Client: The target is a DUF7448 domain-containing protein from a viral metagenome, and the sequence may be only one domain of it. The binder is a minibinder of 63 residues. These are the starting sequences.
Target: MFKYKYKENLVRQGYDDWWADLEYDPGEGPEHVEEWYECFKADYLGGIEDMKKQMTTYPKNMTIDTLLGKSLTSIEGDVGTKKITFQTANNETYELSHDQDCCEEVYVVDISGDLQDLIKHPILLAEEIISANSVPDEIKYIDQDKYLYGDSFTWTFYKLATIKGSVTIRWLGTSNGYYSESVDFVRIS
Starting design: QKSLDERIAEQIVKEYLEKLKRAKSSRRRQQAMDKFASTAQRIIENGGGLLMWYVIQYFRASQ

Co-folded model of the target and the binder:
Amino acid sequence: MFKYKYKENLVRQGYDDWWADLEYDPGEGPEHVEEWYECFKADYLGGIEDMKKQMTTYPKNMTIDTLLGKSLTSIEGDVGTKKITFQTANNETYELSHDQDCCEEVYVVDISGDLQDLIKHPILLAEEIISANSVPDEIKYIDQDKYLYGDSFTWTFYKLATIKGSVTIRWLGTSNGYYSESVDFVRIS
Amino acid sequence: QKSLDERIAEQIVKEYLEKLKRAKSSRRRQQAMDKFASTAQRIIENGGGLLMWYVIQYFRASQ
Repeated sequence: MFKYKYKENLVRQGYDDWWADLEYDPGEGPEHVEEWYECFKADYLGGIEDMKKQMTTYPKNMTIDTLLGKSLTSIEGDVGTKKITFQTANNETYELSHDQDCCEEVYVVDISGDLQDLIKHPILLAEEIISANSVPDEIKYIDQDKYLYGDSFTWTFYKLATIKGSVTIRWLGTSNGYYSESVDFVRIS
Repeated sequence: QKSLDERIAEQIVKEYLEKLKRAKSSRRRQQAMDKFASTAQRIIENGGGLLMWYVIQYFRASQ
């Protein structure tokens, strides 16, 4: 974790070096030089806070095991979609999805089991299994040229169960090898 | 025309953003963030005030 504490000497040293590297002579008196330093310092410290926020307070991806012990009231999503939404008896809403960038596709390719078996009873099993750049045995029966058309792929499996049954939700992520193929699990309400 | 500090800062931020963009899991994203934080911490500990200034500028420009 980023633990930077404010150090006036570091900021002043950075300013002095920055000033010495300027390609022009401003010719200004000491009052203008100090005013420039205060602007530099404010920008410096603000930037440190921005970096800290990304590293300590960015939106946190939760793990699927967050659902353990929760009773679901609904599940929305289907094969071919890019989002699955879970609602709990405590009015919480969770989502499986991918934050789309440029050159990837991440979506649900299969749901094995009955999603209704996951409702009204506490979740007893919630696991994520990731298999990157390999073809799981369960899908080698399908036309792989149709589904595996990128330079890189990732399979993500969610296994969920109650006393009524189990469900496996299968996601495929493909890309040119340079973009995330992951599924994110987040609380949205 | 870029100074050494500017080139180093640009490379540090570029590597961070590439790792973040290529991350295939939350664990990989966290690893990229931890590496960037560790690099920033080492710059601060070694008295790299100007280098850190350029890291901040490139980081903010990328947001």
What does the site look like, and how far can we trust what we say about it?

Consultant: Structures and outcomes alike are computed by a prediction model; no assay has measured any of them. The modelled site joins two target helices, lined by residues such as W18, F40, Y44 and M51, to the N-terminal loop around F2 and Y4, a loop at Y58 to N61, and a polar, largely acidic edge that includes D99, D101, S180, S182 and D184. The binder has three helices. In helix 3, L50, M52, W53, I56 and F59 cover the target's helices, while R60 pairs with the target's D43 and D50. In helix 2, F36, A37, A40 and I44 sit over F2, M51 and M55.

Client: Take A40Q with F59M. What do the old residues do?

Consultant: The binder's A40 rests on the target's F2, and F59 covers D50, M51 and Q54. The design is predicted to weaken binding, so the starting design remains the baseline. The model doesn't settle on a placement for either new side chain. One possible reason is that glutamine is larger and more polar than the alanine that sat against F2.

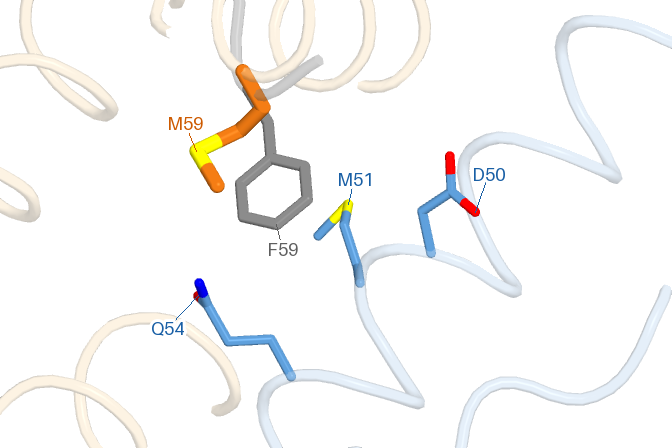
The binder's F59M beside target residues D50, M51 and Q54, with the old side chain gray, the new one orange and the target blue, the variant laid onto the earlier design's pose. Here and below, any dashes link polar atoms that lie close in one sampled model; only those that persist from model to model count as bonds in the text.

Client: What about Q41K with W53Y?

Consultant: Q41 only grazes the target's F2, K3 and Y4, whereas W53 lies against F40, D43 and Y44. Predicted affinity decreases, and the baseline is unchanged. The new contacts can't be read reliably. Lysine would bring a positive charge close to the target's K3, which may count against it, but the smaller ring at 53 could matter just as much.

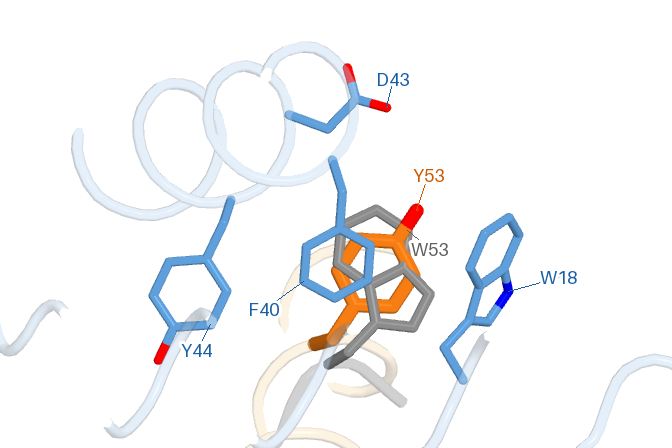
The binder's W53Y beside target residues W18, F40, D43 and Y44.

Client: And Q41R with K24T? K24 has no steady contact with the target.

Consultant: That leaves Q41, with its light touch on F2, K3 and Y4, as the residue nearer the target. This is a poorer predicted binder, and the baseline holds. Again the new placements are uncertain. Like lysine, arginine adds positive charge near the target's K3, a plausible source of repulsion.

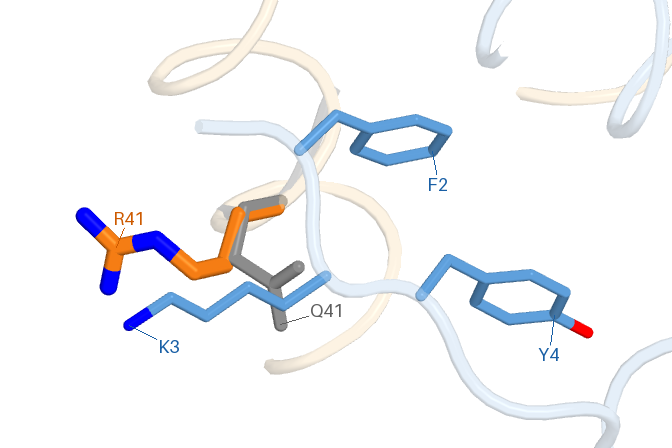
The binder's Q41R beside target residues F2, K3 and Y4, the variant laid onto the earlier design's pose.

Client: Now Q41T, paired with Q30N. Q30 has slight contact with the target's Y58.

Consultant: The modelled interface improves, and this design becomes the new baseline. N30 now sits firmly against Y58, and T41 lightly meets M1 and F2. Nearby, T39 reaches Y179 and R42 reaches G177, though G47 loses its backbone hydrogen bond to Q13. Threonine is small and uncharged, so it may suit the N-terminal loop better than a long side chain, but the two substitutions aren't separated.

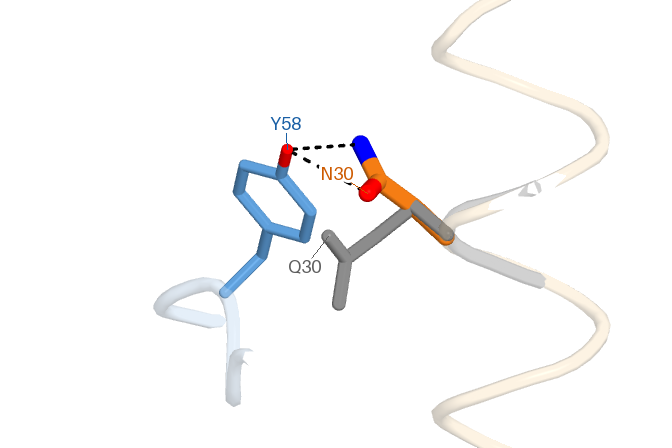
The binder's Q30N beside target residue Y58, the old binder laid onto the new pose.

Client: D34E with I56Q: what is at stake?

Consultant: D34 sits near the target's D184, a like charge. I56 is buried against Y44, G47 and I48. Predicted affinity drops sharply, and the baseline stays. No reliable new contacts emerge. Glutamine's polar amide is probably a poor replacement for a greasy side chain in that spot.

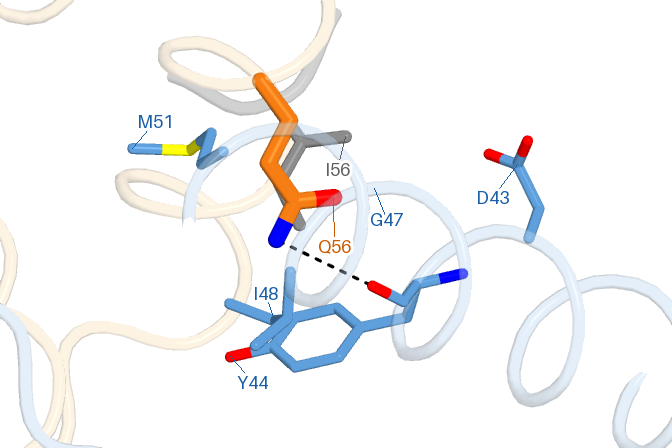
The binder's I56Q beside target residues D43, Y44, G47, I48 and M51.

Client: Try I56H instead, together with A37V. A37 touches the target's F2 and M55.

Consultant: I56 has the same neighbours as before: Y44, G47 and I48. The design is predicted to impair binding severely, and the baseline doesn't move. The model is unsure where either new side chain goes. Histidine is also more polar than isoleucine, which may be the trouble, although the bulkier valine at 37 can't be excluded.

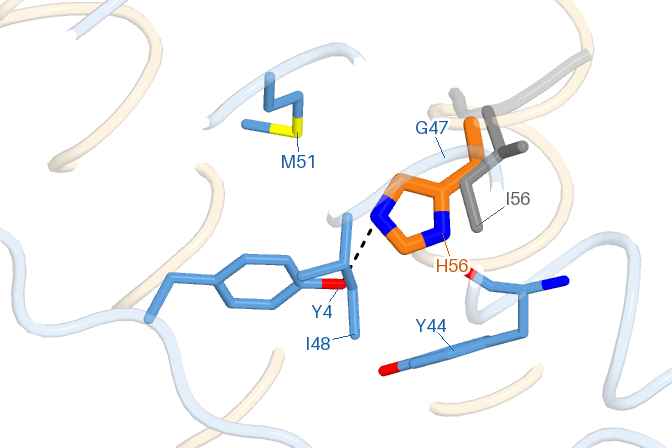
The binder's I56H beside target residues Y4, Y44, G47, I48 and M51.

Client: What of R27Y with L51F?

Consultant: R27 makes slight contact with the target's R187, and L51 lies against Y178. The modelled interface deteriorates, so the baseline is kept. Y27 does find V186, F51 stays on Y178, and M33 gains Y58. But R42 loses G177 and Y178, and T39 loses Y179. The bulkier rings may disturb those neighbours, at a cost the new contacts don't repay.

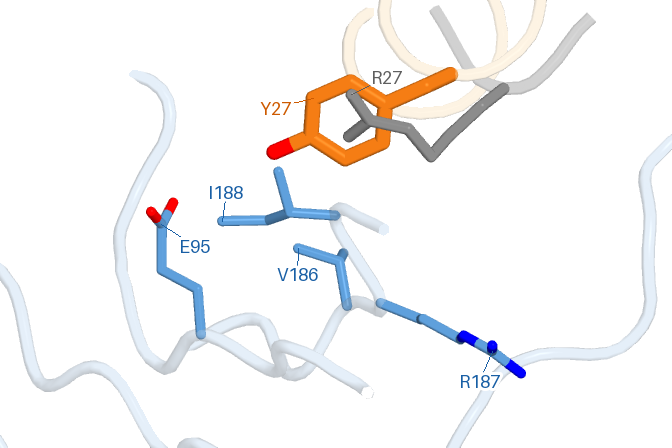
The binder's R27Y beside target residues E95, V186, R187 and I188.

Client: Next, G49A with E45N. E45 has no steady target contact.

Consultant: G49 hydrogen-bonds through its own backbone to the target's Q13 and Y44. Predicted binding is about the same, and the baseline is retained. A49 now touches Y44, and N45 meets Y4 and hydrogen-bonds to the backbone of K5. Against that, E15 loses its bond to Y179, and K19 and K35 lose salt bridges with D99 and D101. Gains and losses may roughly cancel.

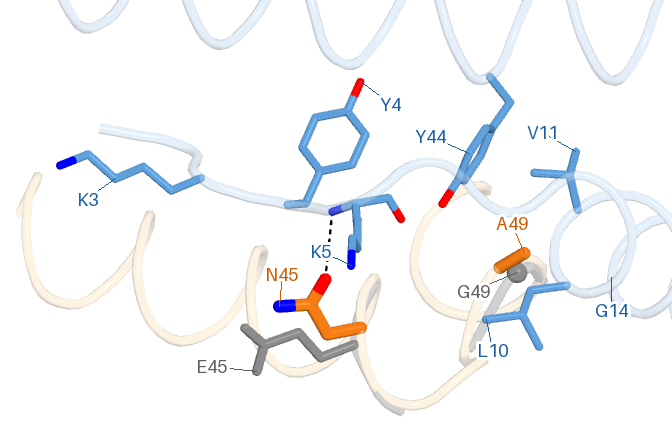
The binder's G49A and E45N beside target residues K3, Y4, K5, L10, V11, G14 and Y44, the old binder laid onto the new pose.

Client: G49A again, this time with S38E. What does S38 do?

Consultant: It lightly touches the target's M1 and S180, and G49 has the same backbone bonds to Q13 and Y44. This is a better predicted binder and the new baseline. E38 hydrogen-bonds to S180 and S182, while A49 rests on Y44. A charged carboxylate suits a pair of serine hydroxyls, which may help. I8 and E15 also gain contacts with Y178 and Y179, so the credit remains shared.

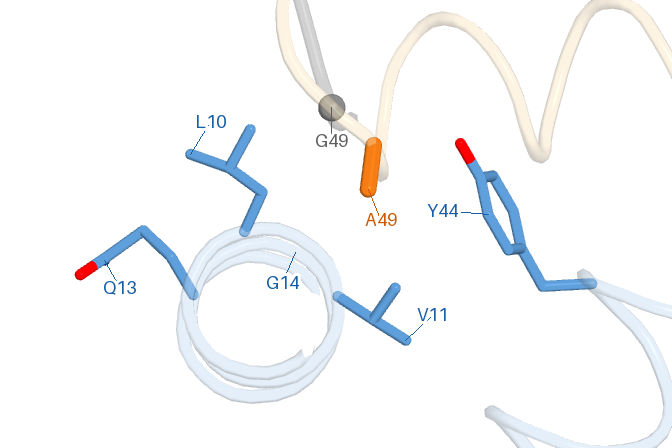
The binder's G49A beside target residues L10, V11, Q13, G14 and Y44.

Client: How about F36S with T41S?

Consultant: F36 covers the target's M51 and M55, and T41 now hydrogen-bonds to the backbone of K3. Predicted affinity decreases, leaving the baseline in place. S41 keeps that bond, but S36 has only slight contact with M55. Serine offers little greasy surface to two methionines, a likely reason for the loss.

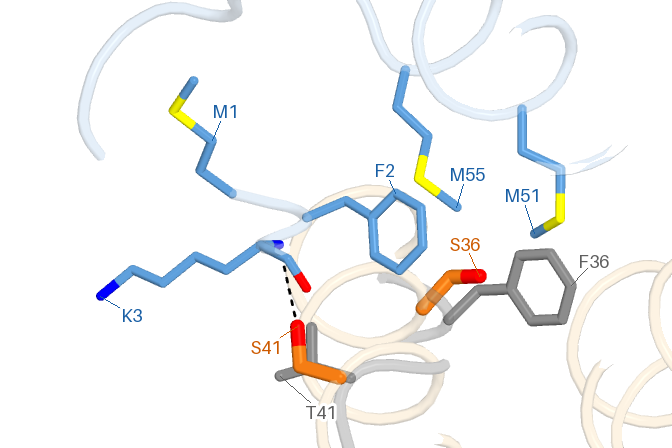
The binder's T41S and F36S beside target residues M1, F2, K3, M51 and M55.

Client: And M33Y with R28L?

Consultant: M33 sits on the target's Y58, and R28 just reaches I188. The design is predicted to weaken binding, and the baseline stands. Y33 actually gains contact, touching Q54 as well as Y58, while L28 has no steady partner. K35 loses its bond to the backbone of S182. The contacts don't clearly explain the result.

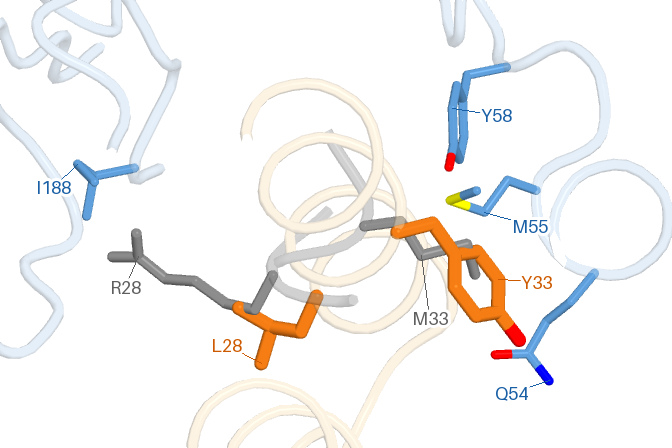
The binder's M33Y and R28L beside target residues Q54, M55, Y58 and I188.

Client: Then L50V with A49S. A49 is the alanine resting on Y44.

Consultant: And L50 fills the space beside the target's G14, D17 and W18. The modelled interface deteriorates badly, so the baseline is unchanged. V50 still meets W18 and reaches F40, but gives up G14 and D17. S49 trades Y44 for V11 and F40, with a hydrogen bond to V11's backbone. Valine's shorter side chain may underfill the site, though the serine changed alongside it.

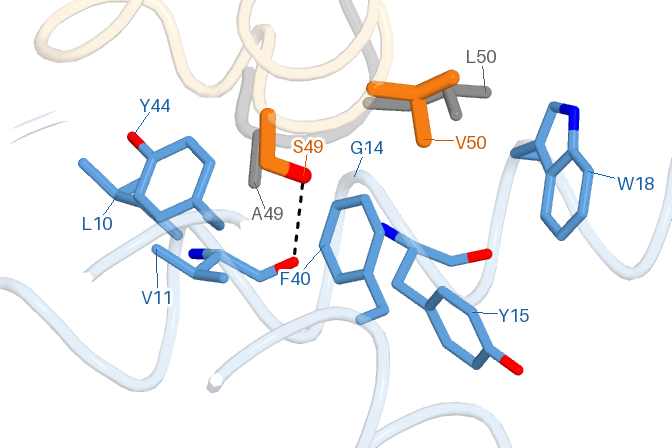
The binder's A49S and L50V beside target residues L10, V11, G14, Y15, W18, F40 and Y44.

Client: W53M with E15L touches two helices. What do they hold?

Consultant: W53 lies against the target's W18, F40 and Y44 and hydrogen-bonds to D43. E15 sits near D101, a like charge, yet hydrogen-bonds to Y179 and to the backbone of C102. Predicted affinity falls steeply, and the baseline persists. The model gives no dependable new contacts. Neither methionine nor leucine can form the old side-chain hydrogen bonds, which probably contributes.

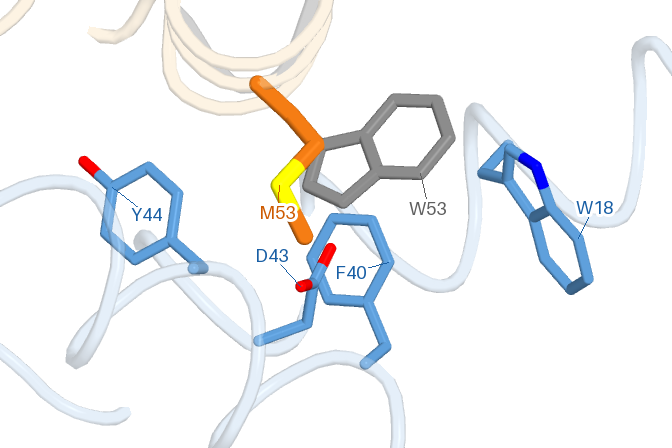
The binder's W53M beside target residues W18, F40, D43 and Y44, the variant laid onto the earlier design's pose.

Client: Consider Q1S with Y16F.

Consultant: Q1 makes only slight contact with the target's E23, and Y16, which bonded to Q54 in the starting design, has no steady partner in this baseline. The design is predicted to strengthen binding and becomes the new baseline. S1 and F16 behave much as their predecessors did. T41 gains a hydrogen bond to M1's backbone, but the contacts don't really account for the improvement.

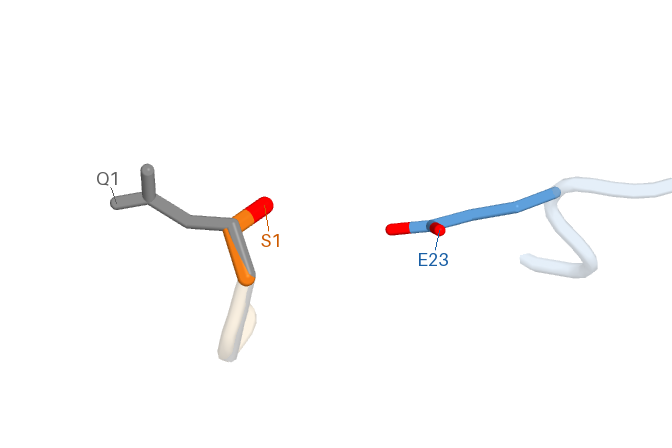
The binder's Q1S beside target residue E23.

Client: D34E returns, now with K2R. K2 has no steady contact.

Consultant: D34 now hydrogen-bonds to the backbone of the target's M1. This is a poorer predicted binder, and the baseline stays put. E34 loses that bond and only brushes N61, T41 loses its bond to M1 too, and R2 finds no steady partner. The looser hold on the N-terminus may explain the decline.

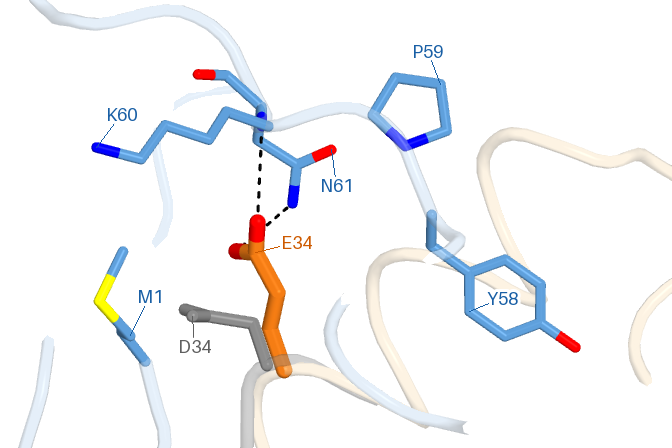
The binder's D34E beside target residues M1, Y58, P59, K60 and N61.

Client: What happens with Q31E and T41S?

Consultant: Q31 contacts and hydrogen-bonds to the target's D184, and T41 bonds to the backbone of M1 and K3. The design is predicted to impair binding, so the baseline is kept. The whole pose shifts. E31 turns to S180, S41 keeps only the K3 bond, and I8 and I12 lose Y178 and Y179. A negative charge placed near D184 is a plausible cause.

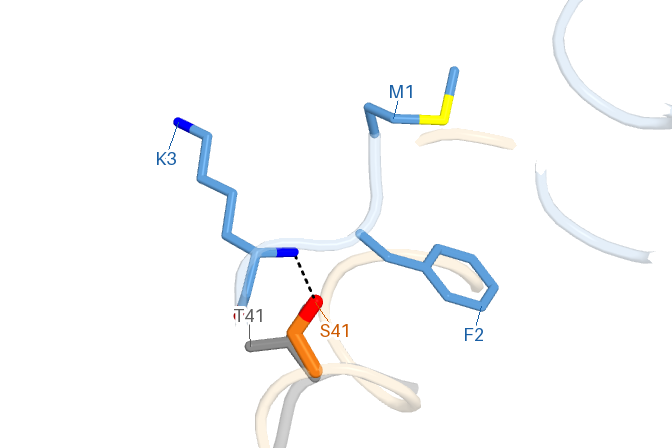
The binder's T41S beside target residues M1, F2 and K3, the old binder laid onto the new pose.

Client: And I44V, again with D34E?

Consultant: I44 touches the target's F2 and Y4, and D34 holds M1's backbone. The modelled interface improves, giving a new baseline. V44 keeps both contacts, and this time E34 keeps the M1 bond. Q11 gains C102, T41 gains K3 and R42 gains Y179. Slightly less bulk at 44 may let the neighbours settle, but that is a tentative reading.

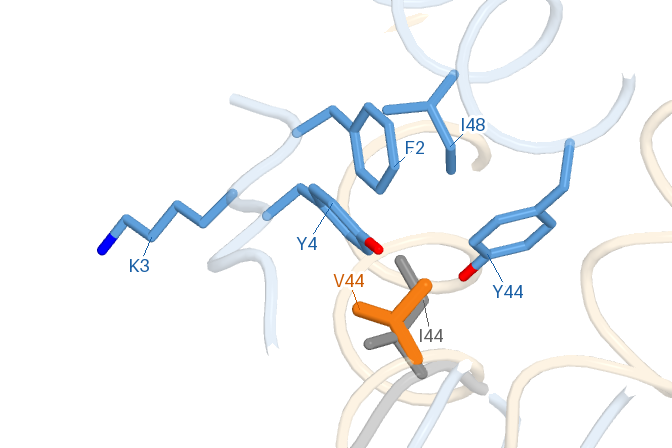
The binder's I44V beside target residues F2, K3, Y4, Y44 and I48.

Client: What about L50M with E38M?

Consultant: L50 sits against the target's G14, D17 and W18, and E38 hydrogen-bonds to S180 and S182. Predicted affinity decreases greatly, and the baseline remains. M50 keeps its neighbours and adds D21, but M38 has only slight contact with the serines. Methionine can't replace the carboxylate's hydrogen bonds, which may be the larger loss, though the pair isn't separated.

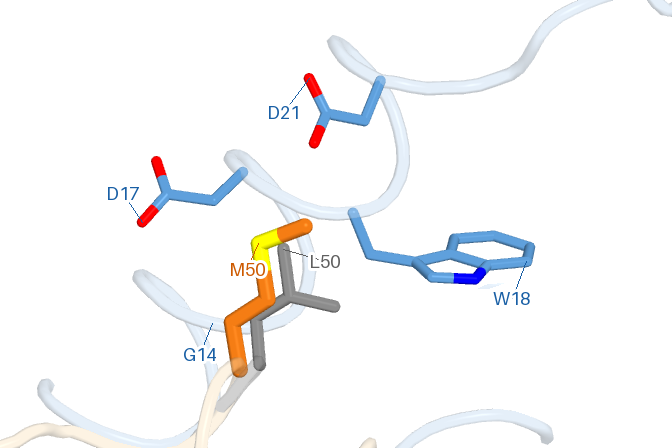
The binder's L50M beside target residues G14, D17, W18 and D21.

Client: Which design is the overall best, and how does it compare with the start?

Consultant: It is the baseline set by I44V with D34E, which also carries Q1S, Y16F, Q30N, S38E, Q41T and G49A. It is a far better predicted binder than the starting design, and its modelled interface is confident.
Final design: SKSLDERIAEQIVKEFLEKLKRAKSSRRRNQAMEKFAETATRIVENGGALLMWYVIQYFRASQ

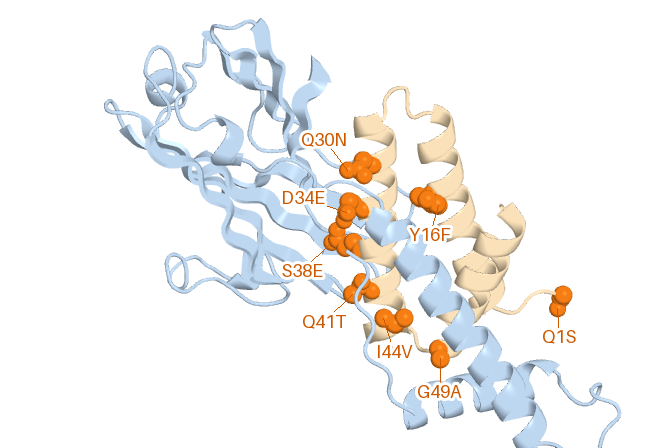
The whole final complex, with the target pale blue, the binder pale orange, and the side chains that differ from the start shown as orange spheres.

Client: So what does this target want from a binder?

Consultant: The predictions favor a greasy, well-filled helix 3 against the target's two helices. L50 covers G14, D17 and W18; both valine and methionine there came with large predicted losses. W53 wants its broad aromatic ring plus the hydrogen bond to D43; tyrosine and methionine both fared worse. I56 should stay greasy beside Y44, G47 and I48, since glutamine and histidine each accompanied a steep drop. Every one of these substitutions had a partner, so the evidence is consistent rather than isolated.

Around the target's N-terminal loop, the predictions favor modest size. Alanines at 37 and 40 and valine at 44 fit near F2, and F36 supplies grease for M51 and M55. Position 41 favors threonine, which hydrogen-bonds to the backbone of M1 and K3. Lysine and arginine, which add positive charge near K3, did worse, as did serine. At 49, alanine appears acceptable, while serine was tried only alongside L50V.

Along the polar edge, side chains should match their partners. E38 suits S180 and S182. K19, R22, K35 and R42 place positive charge near D99, D101, E181 and D184, as R60 does at D43; these pairings make chemical sense, but none of the five was substituted. An acid at 31, facing D184, looks unwise. E15 is a caution against judging by charge alone: it sits near D101 yet bonds to Y179 and C102's backbone, and the design that lost it did far worse, though W53 changed too.

What to avoid, then, is polar replacements in the greasy core, shortened or reshaped side chains at 50 and 53, and added positive charge beside K3. Position 34 stays open: glutamate appeared in both better and worse designs.